The target is NADPH-dependent 7-cyano-7-deazaguanine reductase from Cyanobacteriota.

Target sequence: MNEPTSRSSLSASNVTPQGAPNADHQYGDRAIHQAATEPLEKWPNPSANPYTIHLEHPEFTSICPRSGYPDFGTIVVDYQPNDWVVELKAFKLYINSFRDRRISHETVTNAICDRLWTELAPVGLRVIGDYTRRGGVKTVITVCKGDGQLFTPYTANTL

Starting minibinder sequence: GEKYYNLRIDLQGNDEEIAKKLAEVVYPYRYSPEGKISEKELKEFEEKLKELAKKGLKFRIIPLN

Predicted complex (target, then binder):
Amino acid sequence: MNEPTSRSSLSASNVTPQGAPNADHQYGDRAIHQAATEPLEKWPNPSANPYTIHLEHPEFTSICPRSGYPDFGTIVVDYQPNDWVVELKAFKLYINSFRDRRISHETVTNAICDRLWTELAPVGLRVIGDYTRRGGVKTVITVCKGDGQLFTPYTANTL
Amino acid sequence: GEKYYNLRIDLQGNDEEIAKKLAEVVYPYRYSPEGKISEKELKEFEEKLKELAKKGLKFRIIPLN
């Protein structure tokens, strides 16, 4: 078995530096930055049968571009894999990478869909931004690529 | 008295330029100070969304109250 030669997200060191009160902070921050910029870890699809994968990330947060205050929501991803299945920790870190970004609900939902489409090359993909209401308007945004008939209707959260 | 609404808006957004313009339209209503939207504000909001619909925006407005 030959392992990839990539120096991707893994650190070579297991040694805690002396006087490292920042170690956990630096590791968390670095992992989030890696998820934002580096290819997502993924596995070969193990099945010849067609199937769909449903992922939810209920603690999405980003920064409102107008006010600078945090926005919250649930990101829902449905896809039928072709060659690749995303690694779940990598997915979580990628969605968390938006926590410090000034980005609208509409733009971020499209950005996530575009990124997953490129990284996974699925048969079909649907990304839903089910954003938490803070005022009089609840917004649910759906972005699709590929075969649009693969997925059942989504029922949004009431808040 | 004047009637106020809580709304859900479902949006189909597959065009990043339309998504940016939509965000500009939605922001005043998404963060209403009273947490509700007046009938006057709802009418203004619907008219702005209809202008974006001419450019391919698909949406649904669902009253919650």
């Amino acid at each position: 078995m030959n392992e990839p030669t990539s120096r991707s997200s893994l650190s070579a060191s297991n040694v805690t530096p002396q006087g490292a009160p920042n170690a956990d902070h630096q590791y968390g921050d670095r992992a989030i930055h890696q998820a934002a910029t580096e290819p997502l870890e993924k596995w070969p699809n193990p099945s010849a049968n067609p199937y769909t994968i449903h992922l939810e990330h209920p603690e999405f947060t980003s920064i409102c571009p107008r006010s600078g205050y945090p926005d919250f929501g649930t990101i829902v991803v449905d896809y039928q894999p072709n060659d690749w299945v995303v690694e779940l920790k990598a997915f979580k870190l990628y969605i968390n990478s938006f926590r410090d970004r000034r980005i609208s609900h509409e733009t971020v939902t499209n950005a996530i869909c575009d990124r997953l489409w490129t990284e996974l090359a699925p048969v079909g993909l649907r990304v839903i931004g089910d954003y938490t209401r803070r005022g009089g308007v609840k917004t649910v945004i759906t972005v699709c690529k590929g075969d649009g008939q693969l997925f059942t209707p989504y029922t949004a959260n009431t808040l | 008295g004047e009637k106020y609404y809580n709304l859900r808006i479902d949006l189909q957004g597959n065009d990043e330029e339309i998504a940016k313009k939509l965000a500009e339209v939605v922001y005043p209503y998404r963060y209403s100070p009273e947490g509700k939207i007046s009938e006057k504000e709802l009418k203004e909001f619907e008219e702005k969304l209809k202008e974006l619909a001419k450019k391919g925006l698909k949406f649904r407005i669902i009253p919650l109250n």

Every structure here is modeled, and every verdict on binding is a prediction drawn from the modeled interface, not a measurement.

## Round 1

What does Y31E, in the binder's first helix, do to the starting design?

It is predicted to be neutral, so the start remains the running best. Tyr31 rests against the target's Cys64 and Arg134 and hydrogen-bonds to its Asp71. Glutamate gives these up for a salt bridge with target Arg66, apparently an even trade.

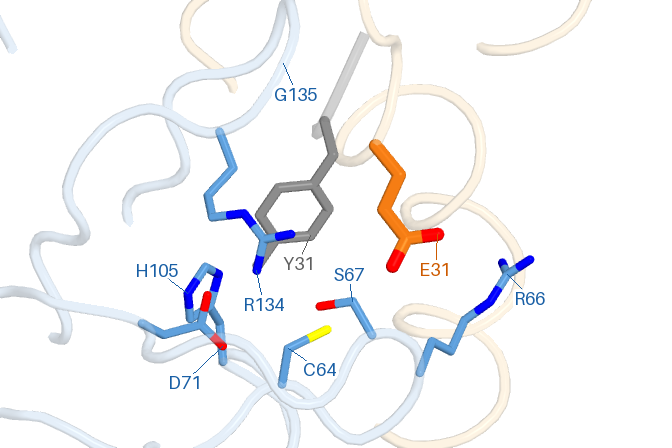
Y31E, with the old side chain gray, the new one orange, and target residues including Cys64, Arg66, Asp71 and Arg134 blue. Each close-up shows one of several predicted models, with close polar atoms joined by dashes; only those that persist from model to model count as bonds in the text.

## Round 2

How does N6I/I9V fare, in the binder's first strand and the loop before it?

It outperforms the start in silico and becomes the running best. Ile6 replaces a hydrogen bond to target Arg133 with packing against that residue. The smaller Val9 preserves the contact with target Val137 and the backbone hydrogen bonds to Lys138 and Val140. Nonpolar contact with the arginine's long stem may help, but neither change is tested alone.

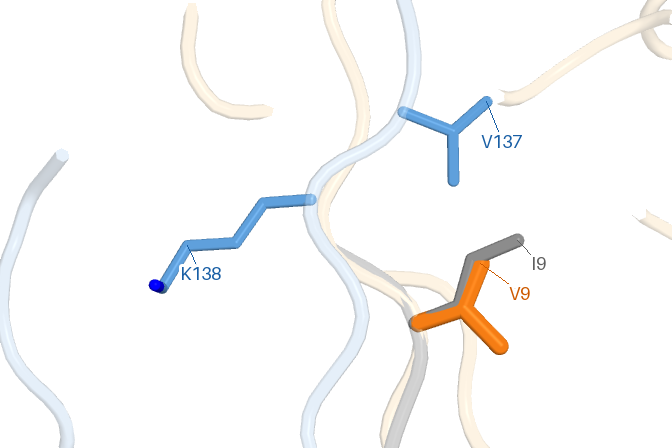
I9V beside target Val137 and Lys138.

## Round 3

What happens with V9W/G35N, one change in the strand and one in a loop?

The pair is predicted to be strongly deleterious, and no reliable bound arrangement emerges. Val9 sits against target Val137 where the two backbones pair, which may leave too little room for tryptophan. Binder Gly35 only grazes the target, though its flexibility could matter too.

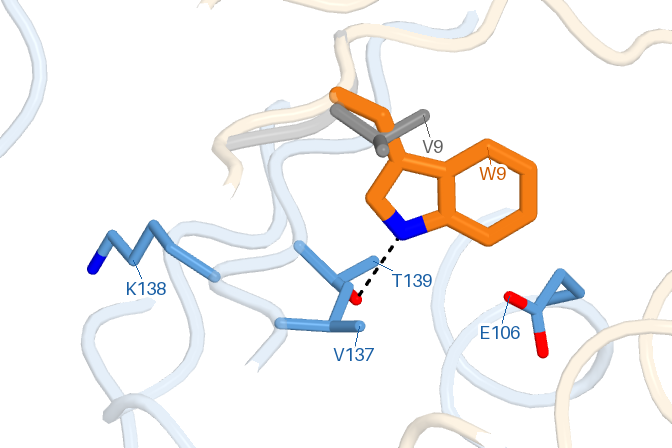
V9W among target Glu106, Val137, Lys138 and Thr139.

## Round 4

How does Y5T/G13K compare with the running best?

It underperforms by a wide margin in silico, with no dependable pose. Binder Tyr5 lies in a loop near target Gly136, and the strand's Gly13 near target Asn110, Thr142 and Val143. Lysine's charge may be unwelcome there, but such faint contacts do not settle the cause.

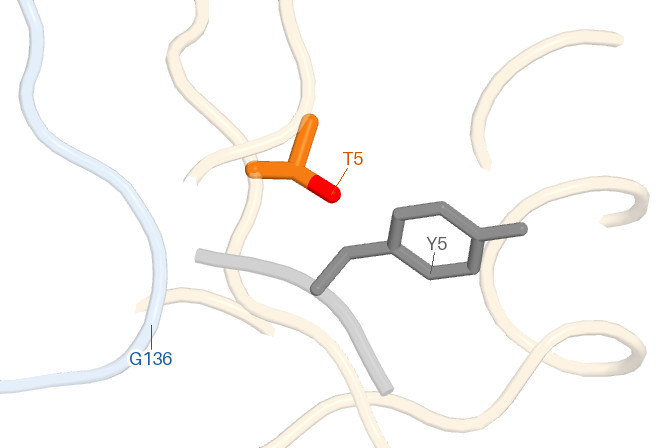
Y5T near target Gly136, with the variant laid onto the earlier design's pose.

## Round 5

What follows from V9D/R30Y, in the strand and the first helix?

The effect is predicted to be severely deleterious, and the binder cannot be placed with confidence. Aspartate puts a charge where valine meets the target's nonpolar Val137. Tyrosine removes an arginine that forms a salt bridge with target Glu106 and hydrogen bonds with His105 and Thr139. Either change could be responsible.

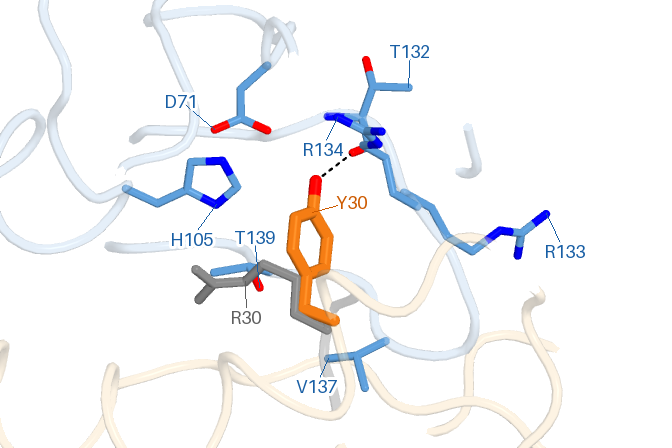
R30Y with target residues including His105, Arg134 and Thr139.

## Round 6

What is the effect of E24W, in the first helix?

It is predicted to be neutral and is not kept. Glu24 hardly reaches target Arg66, whereas tryptophan lies against it, as aromatic rings often do with arginine. Elsewhere, binder Tyr4 gains contacts while Ile6 and Leu7 lose some, so the effects may cancel.

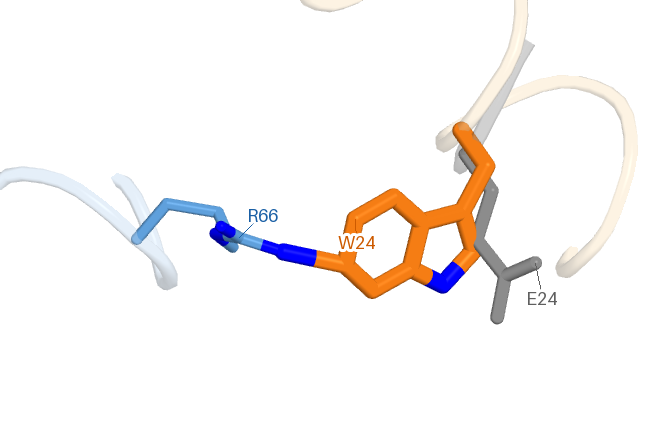
E24W beside target Arg66.

## Round 7

Where does Y29F/I37S rank, altering the first helix and the loop after it?

It underperforms badly in silico and yields no trustworthy pose. Ile37 covers the target's Gly136 and Val137, which Tyr29 only brushes. Replacing that hydrophobic cover with a small polar serine is a plausible cause, although the loss of tyrosine's hydroxyl may contribute.

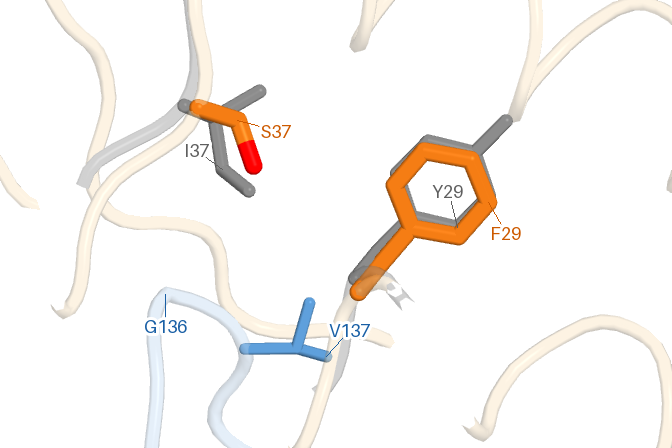
Y29F/I37S near target Gly136 and Val137.

## Round 8

What about Y29Q/S32N, in the same region?

This pair is predicted to be strongly deleterious. Ser32 hydrogen-bonds to the backbone of target Gly136, and the longer asparagine does not, while Gln29 remains as peripheral as the tyrosine. Binder Leu7, Leu11 and Arg30 also lose packing against the target strand. The missing serine bond may matter, but it is not isolated.

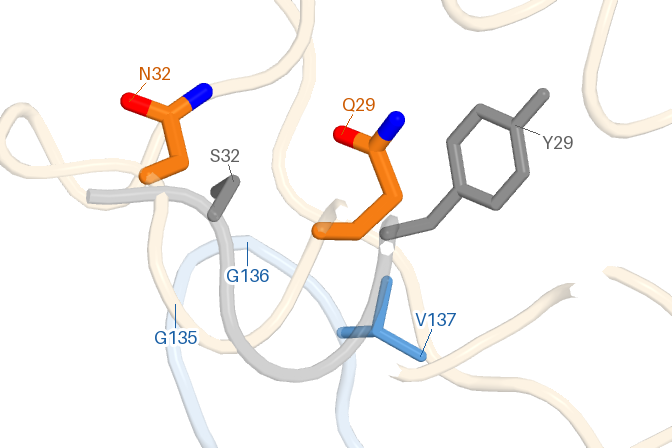
Y29Q/S32N beside target Gly135, Gly136 and Val137.

## Round 9

How does the design respond when Y5S/Y27S turns two tyrosines into serines?

It underperforms heavily in silico, leaving its placement uncertain. Tyr27, in the first helix, leans on target Cys64 and Arg66, a reach serine probably cannot match. Tyr5 has little target contact, making position 27 the likelier cause, though both variants that replace Tyr5 fare poorly.

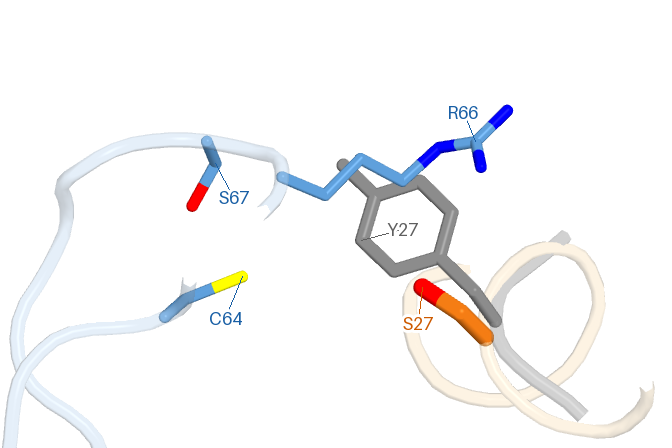
Y27S near target Cys64, Arg66 and Ser67.

## Round 10

What does V9W do on its own?

It is predicted to be severely deleterious, again without a reliable pose, so Round 3's result does not require G35N. Valine and isoleucine both fit against target Val137. A bulky indole probably pushes the paired strands apart.

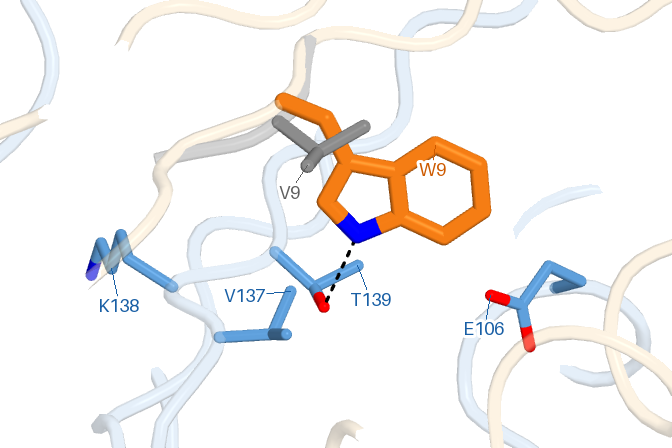
V9W with target Glu106, Val137, Lys138 and Thr139.

## Round 11

How does the single helix change R30I fare?

It underperforms the running best in silico. Isoleucine retains the backbone hydrogen bond to target Gly135 and the packing against Thr139. It cannot reproduce arginine's salt bridge to target Glu106 or hydrogen bonds to His105 and Thr139, which suggests that this site prefers a polar side chain.

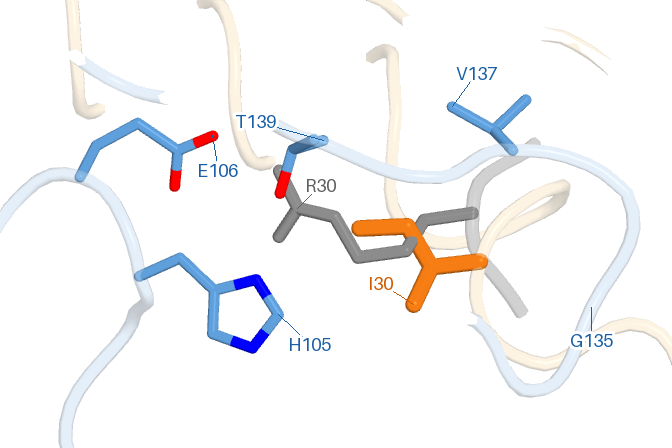
R30I among target His105, Glu106, Gly135, Val137 and Thr139.

## Round 12

What comes of L7D/Q12Y, both in the first strand?

The combination is predicted to be strongly deleterious, and no convincing complex forms. Leu7 touches target Val137 while its backbone bonds to the target's Gly136 and Lys138, whereas Gln12 only skims target Thr142. Aspartate, charged and poorly suited to strands, is the more likely culprit.

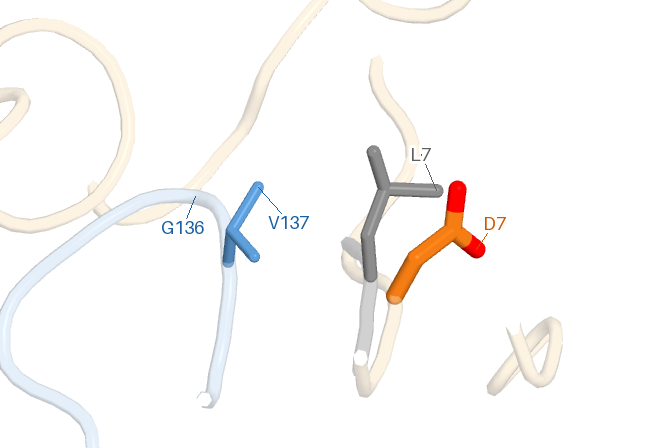
L7D beside target Gly136 and Val137.

## Round 13

How does V9D behave with binder Arg30 left in place?

It underperforms drastically in silico, with no settled pose, so this change alone could account for Round 5. Burying a carboxylate beside target Val137 is probably costly. Together with V9W, it suggests that position 9 needs to be both compact and nonpolar.

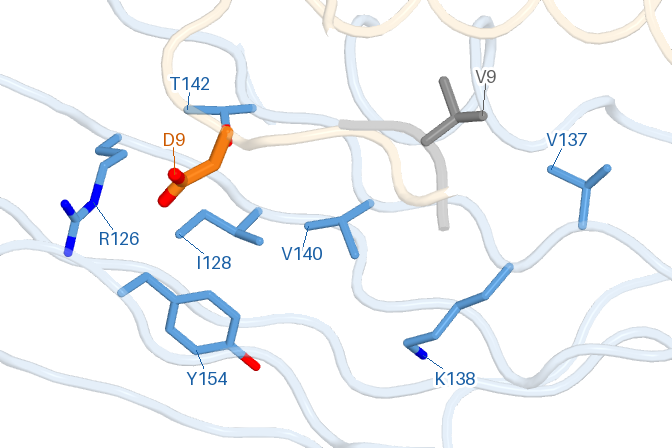
V9D laid onto the earlier design's pose, with target residues including Val137, Lys138 and Val140.

## Round 14

What does Y31E do in a design that carries N6I/I9V?

Here it is predicted to be strongly beneficial, and it joins the running best. Glutamate loses tyrosine's packing and its hydrogen bond to target Asp71, and only grazes target Cys64 and Ser67. Elsewhere, binder Tyr27 gains contact with target Pro65 and Ser104, and binder Tyr29 gains a backbone bond to target Gly136, while some packing against the target strand disappears.

The helix may settle differently, but these contacts do not clearly explain so large a gain. The contrast with Round 1 shows that a change's predicted effect can depend on the surrounding sequence.

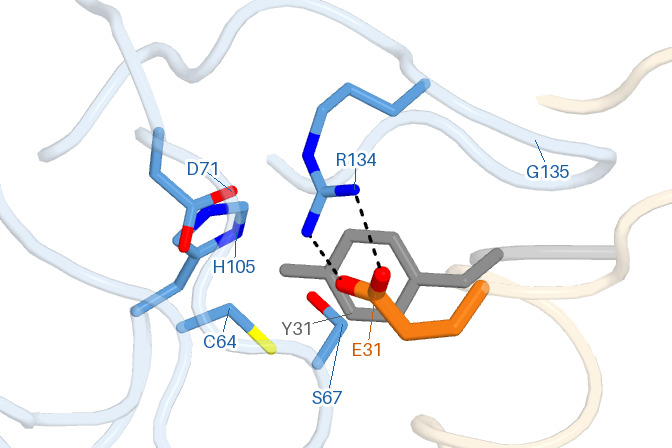
Y31E with target residues including Cys64, Ser67, Asp71 and Arg134.

## Round 15

What results from G13F/R30Q, at the strand's end and in the first helix?

The variant outperforms the running best in silico and takes its place. Where glycine made little contact, Phe13 nestles against target Glu106, Asn110, Ile141 and Val143, and its backbone bonds to target Thr142. Gln30 gives up the salt bridge to target Glu106, but keeps the backbone bond to Gly135 and rests against Arg134.

The ring plausibly fills unused space while glutamine keeps position 30 polar, though their contributions cannot be separated. In this design, binder Glu31 also forms a salt bridge with target Arg134.

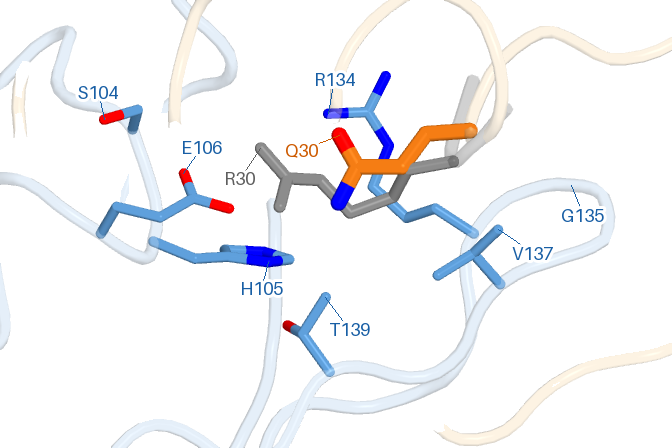
R30Q with target residues including His105, Glu106, Arg134 and Gly135.

## Round 16

How does L11A/K36L, in the strand and a loop, compare?

It is predicted to be neutral, and the running best stands. Ala11 loses leucine's contact with target Ile141 but preserves the backbone bonds to Val140 and Thr142. Binder position 36 contributes little contact either way. At position 11, backbone pairing may matter more than side-chain bulk.

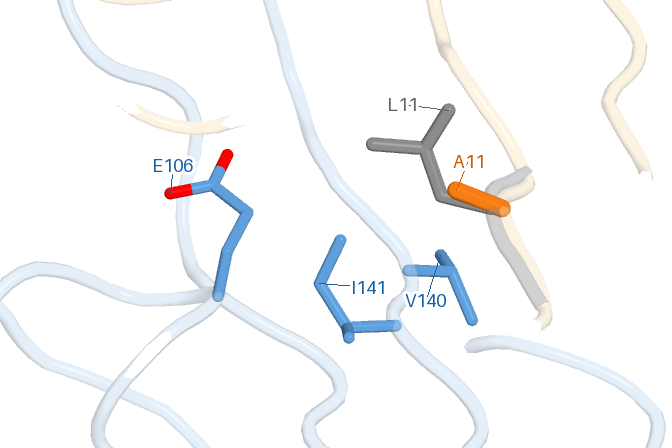
L11A near target Glu106, Val140 and Ile141.

## Round 17

What is the outcome of L11Y/E31G?

It underperforms in silico. Tyr11 maintains the strand pairing and touches target Thr139 as well as Ile141, but Gly31 loses the salt bridge to target Arg134. That loss, or glycine's tendency to loosen helices, could explain the result. So could the larger tyrosine, since nearby binder Val9 loses contact with target Val137.

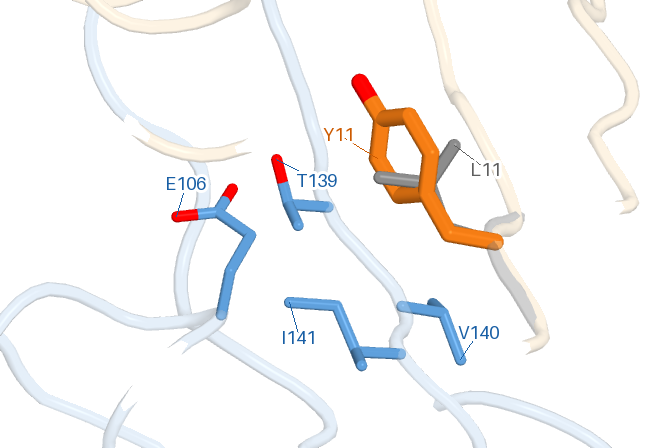
L11Y among target Glu106, Thr139, Val140 and Ile141.

## Round 18

What does L11K/D15V do, in the strand and the following loop?

It is predicted to be severely deleterious, with no credible bound pose. Lysine brings a charge to the spot where leucine meets the target's hydrophobic Ile141, a likely mismatch. Asp15 scarcely contacts target Asn110, though valine there might disturb the binder's loop.

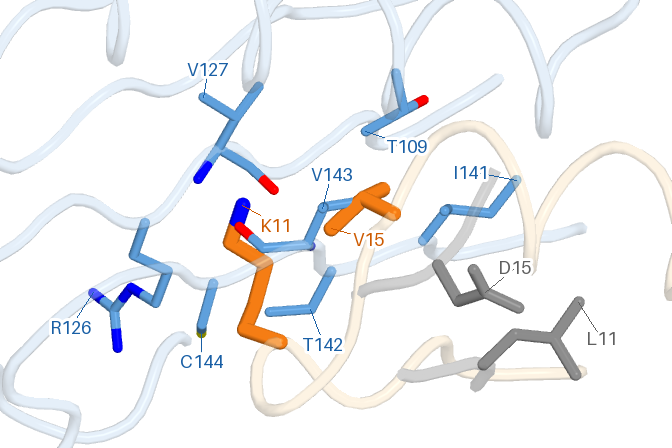
L11K/D15V laid onto the earlier design's pose, with target residues including Ile141, Thr142 and Val143.

## Round 19

How does Q12Y fare alone?

It performs on a par with the running best in silico and is not carried forward. Glutamine and tyrosine both lie against target Thr142, so this strand position seems tolerant. That points toward L7D as the problem in Round 12, although the surrounding sequence differs.

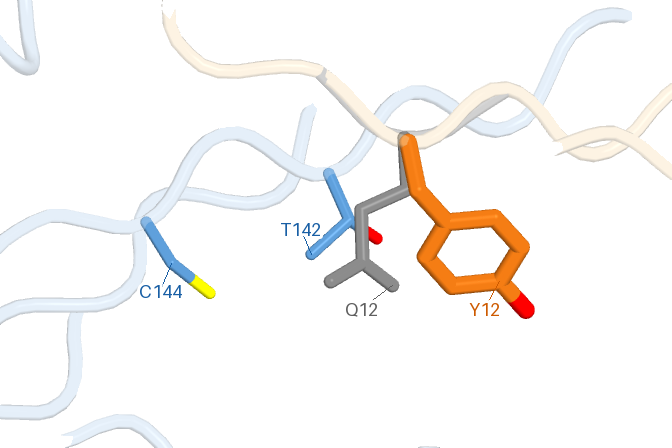
Q12Y beside target Thr142 and Cys144.

## What the target wants

The overall best carries N6I/I9V/G13F/R30Q/Y31E. It far outperforms the start in silico, and its interface is modeled with confidence.

Its sequence: GEKYYILRVDLQFNDEEIAKKLAEVVYPYQESPEGKISEKELKEFEEKLKELAKKGLKFRIIPLN

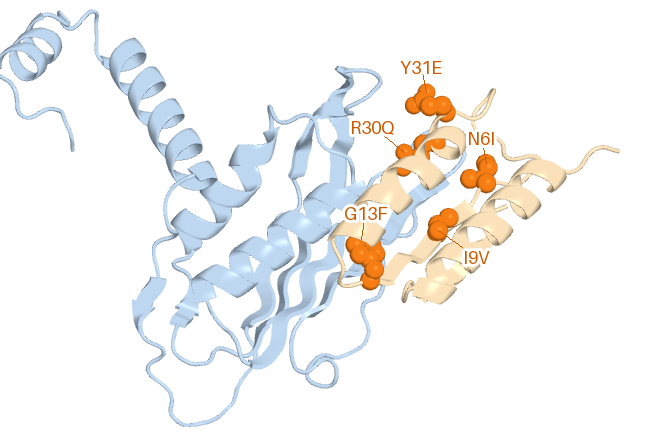
The whole final complex, with the target pale blue, the binder pale orange, and side chains that differ from the start as orange spheres.

The predictions favor a binder strand whose positions 7, 9, 11 and 13 pair, backbone to backbone, with the target from Gly136 to Thr142. The clearest preference is for a compact hydrophobic residue at 9. Paired changes suggest nonpolar side chains at 6, 7 and 11 and phenylalanine at 13, while position 12 accepts glutamine or tyrosine.

In the binder's helix and following loop, the predictions favor a polar residue at 30 and, once N6I/I9V is present, glutamate at 31. Less directly, they support keeping Tyr27 against target Arg66, Ser32 bonded to target Gly136, and Ile37 over target Val137.

They disfavor tryptophan or aspartate at 9 and isoleucine at 30. On the weaker evidence of paired changes, they also argue against aspartate at 7, lysine at 11 or 13, and glycine at 31.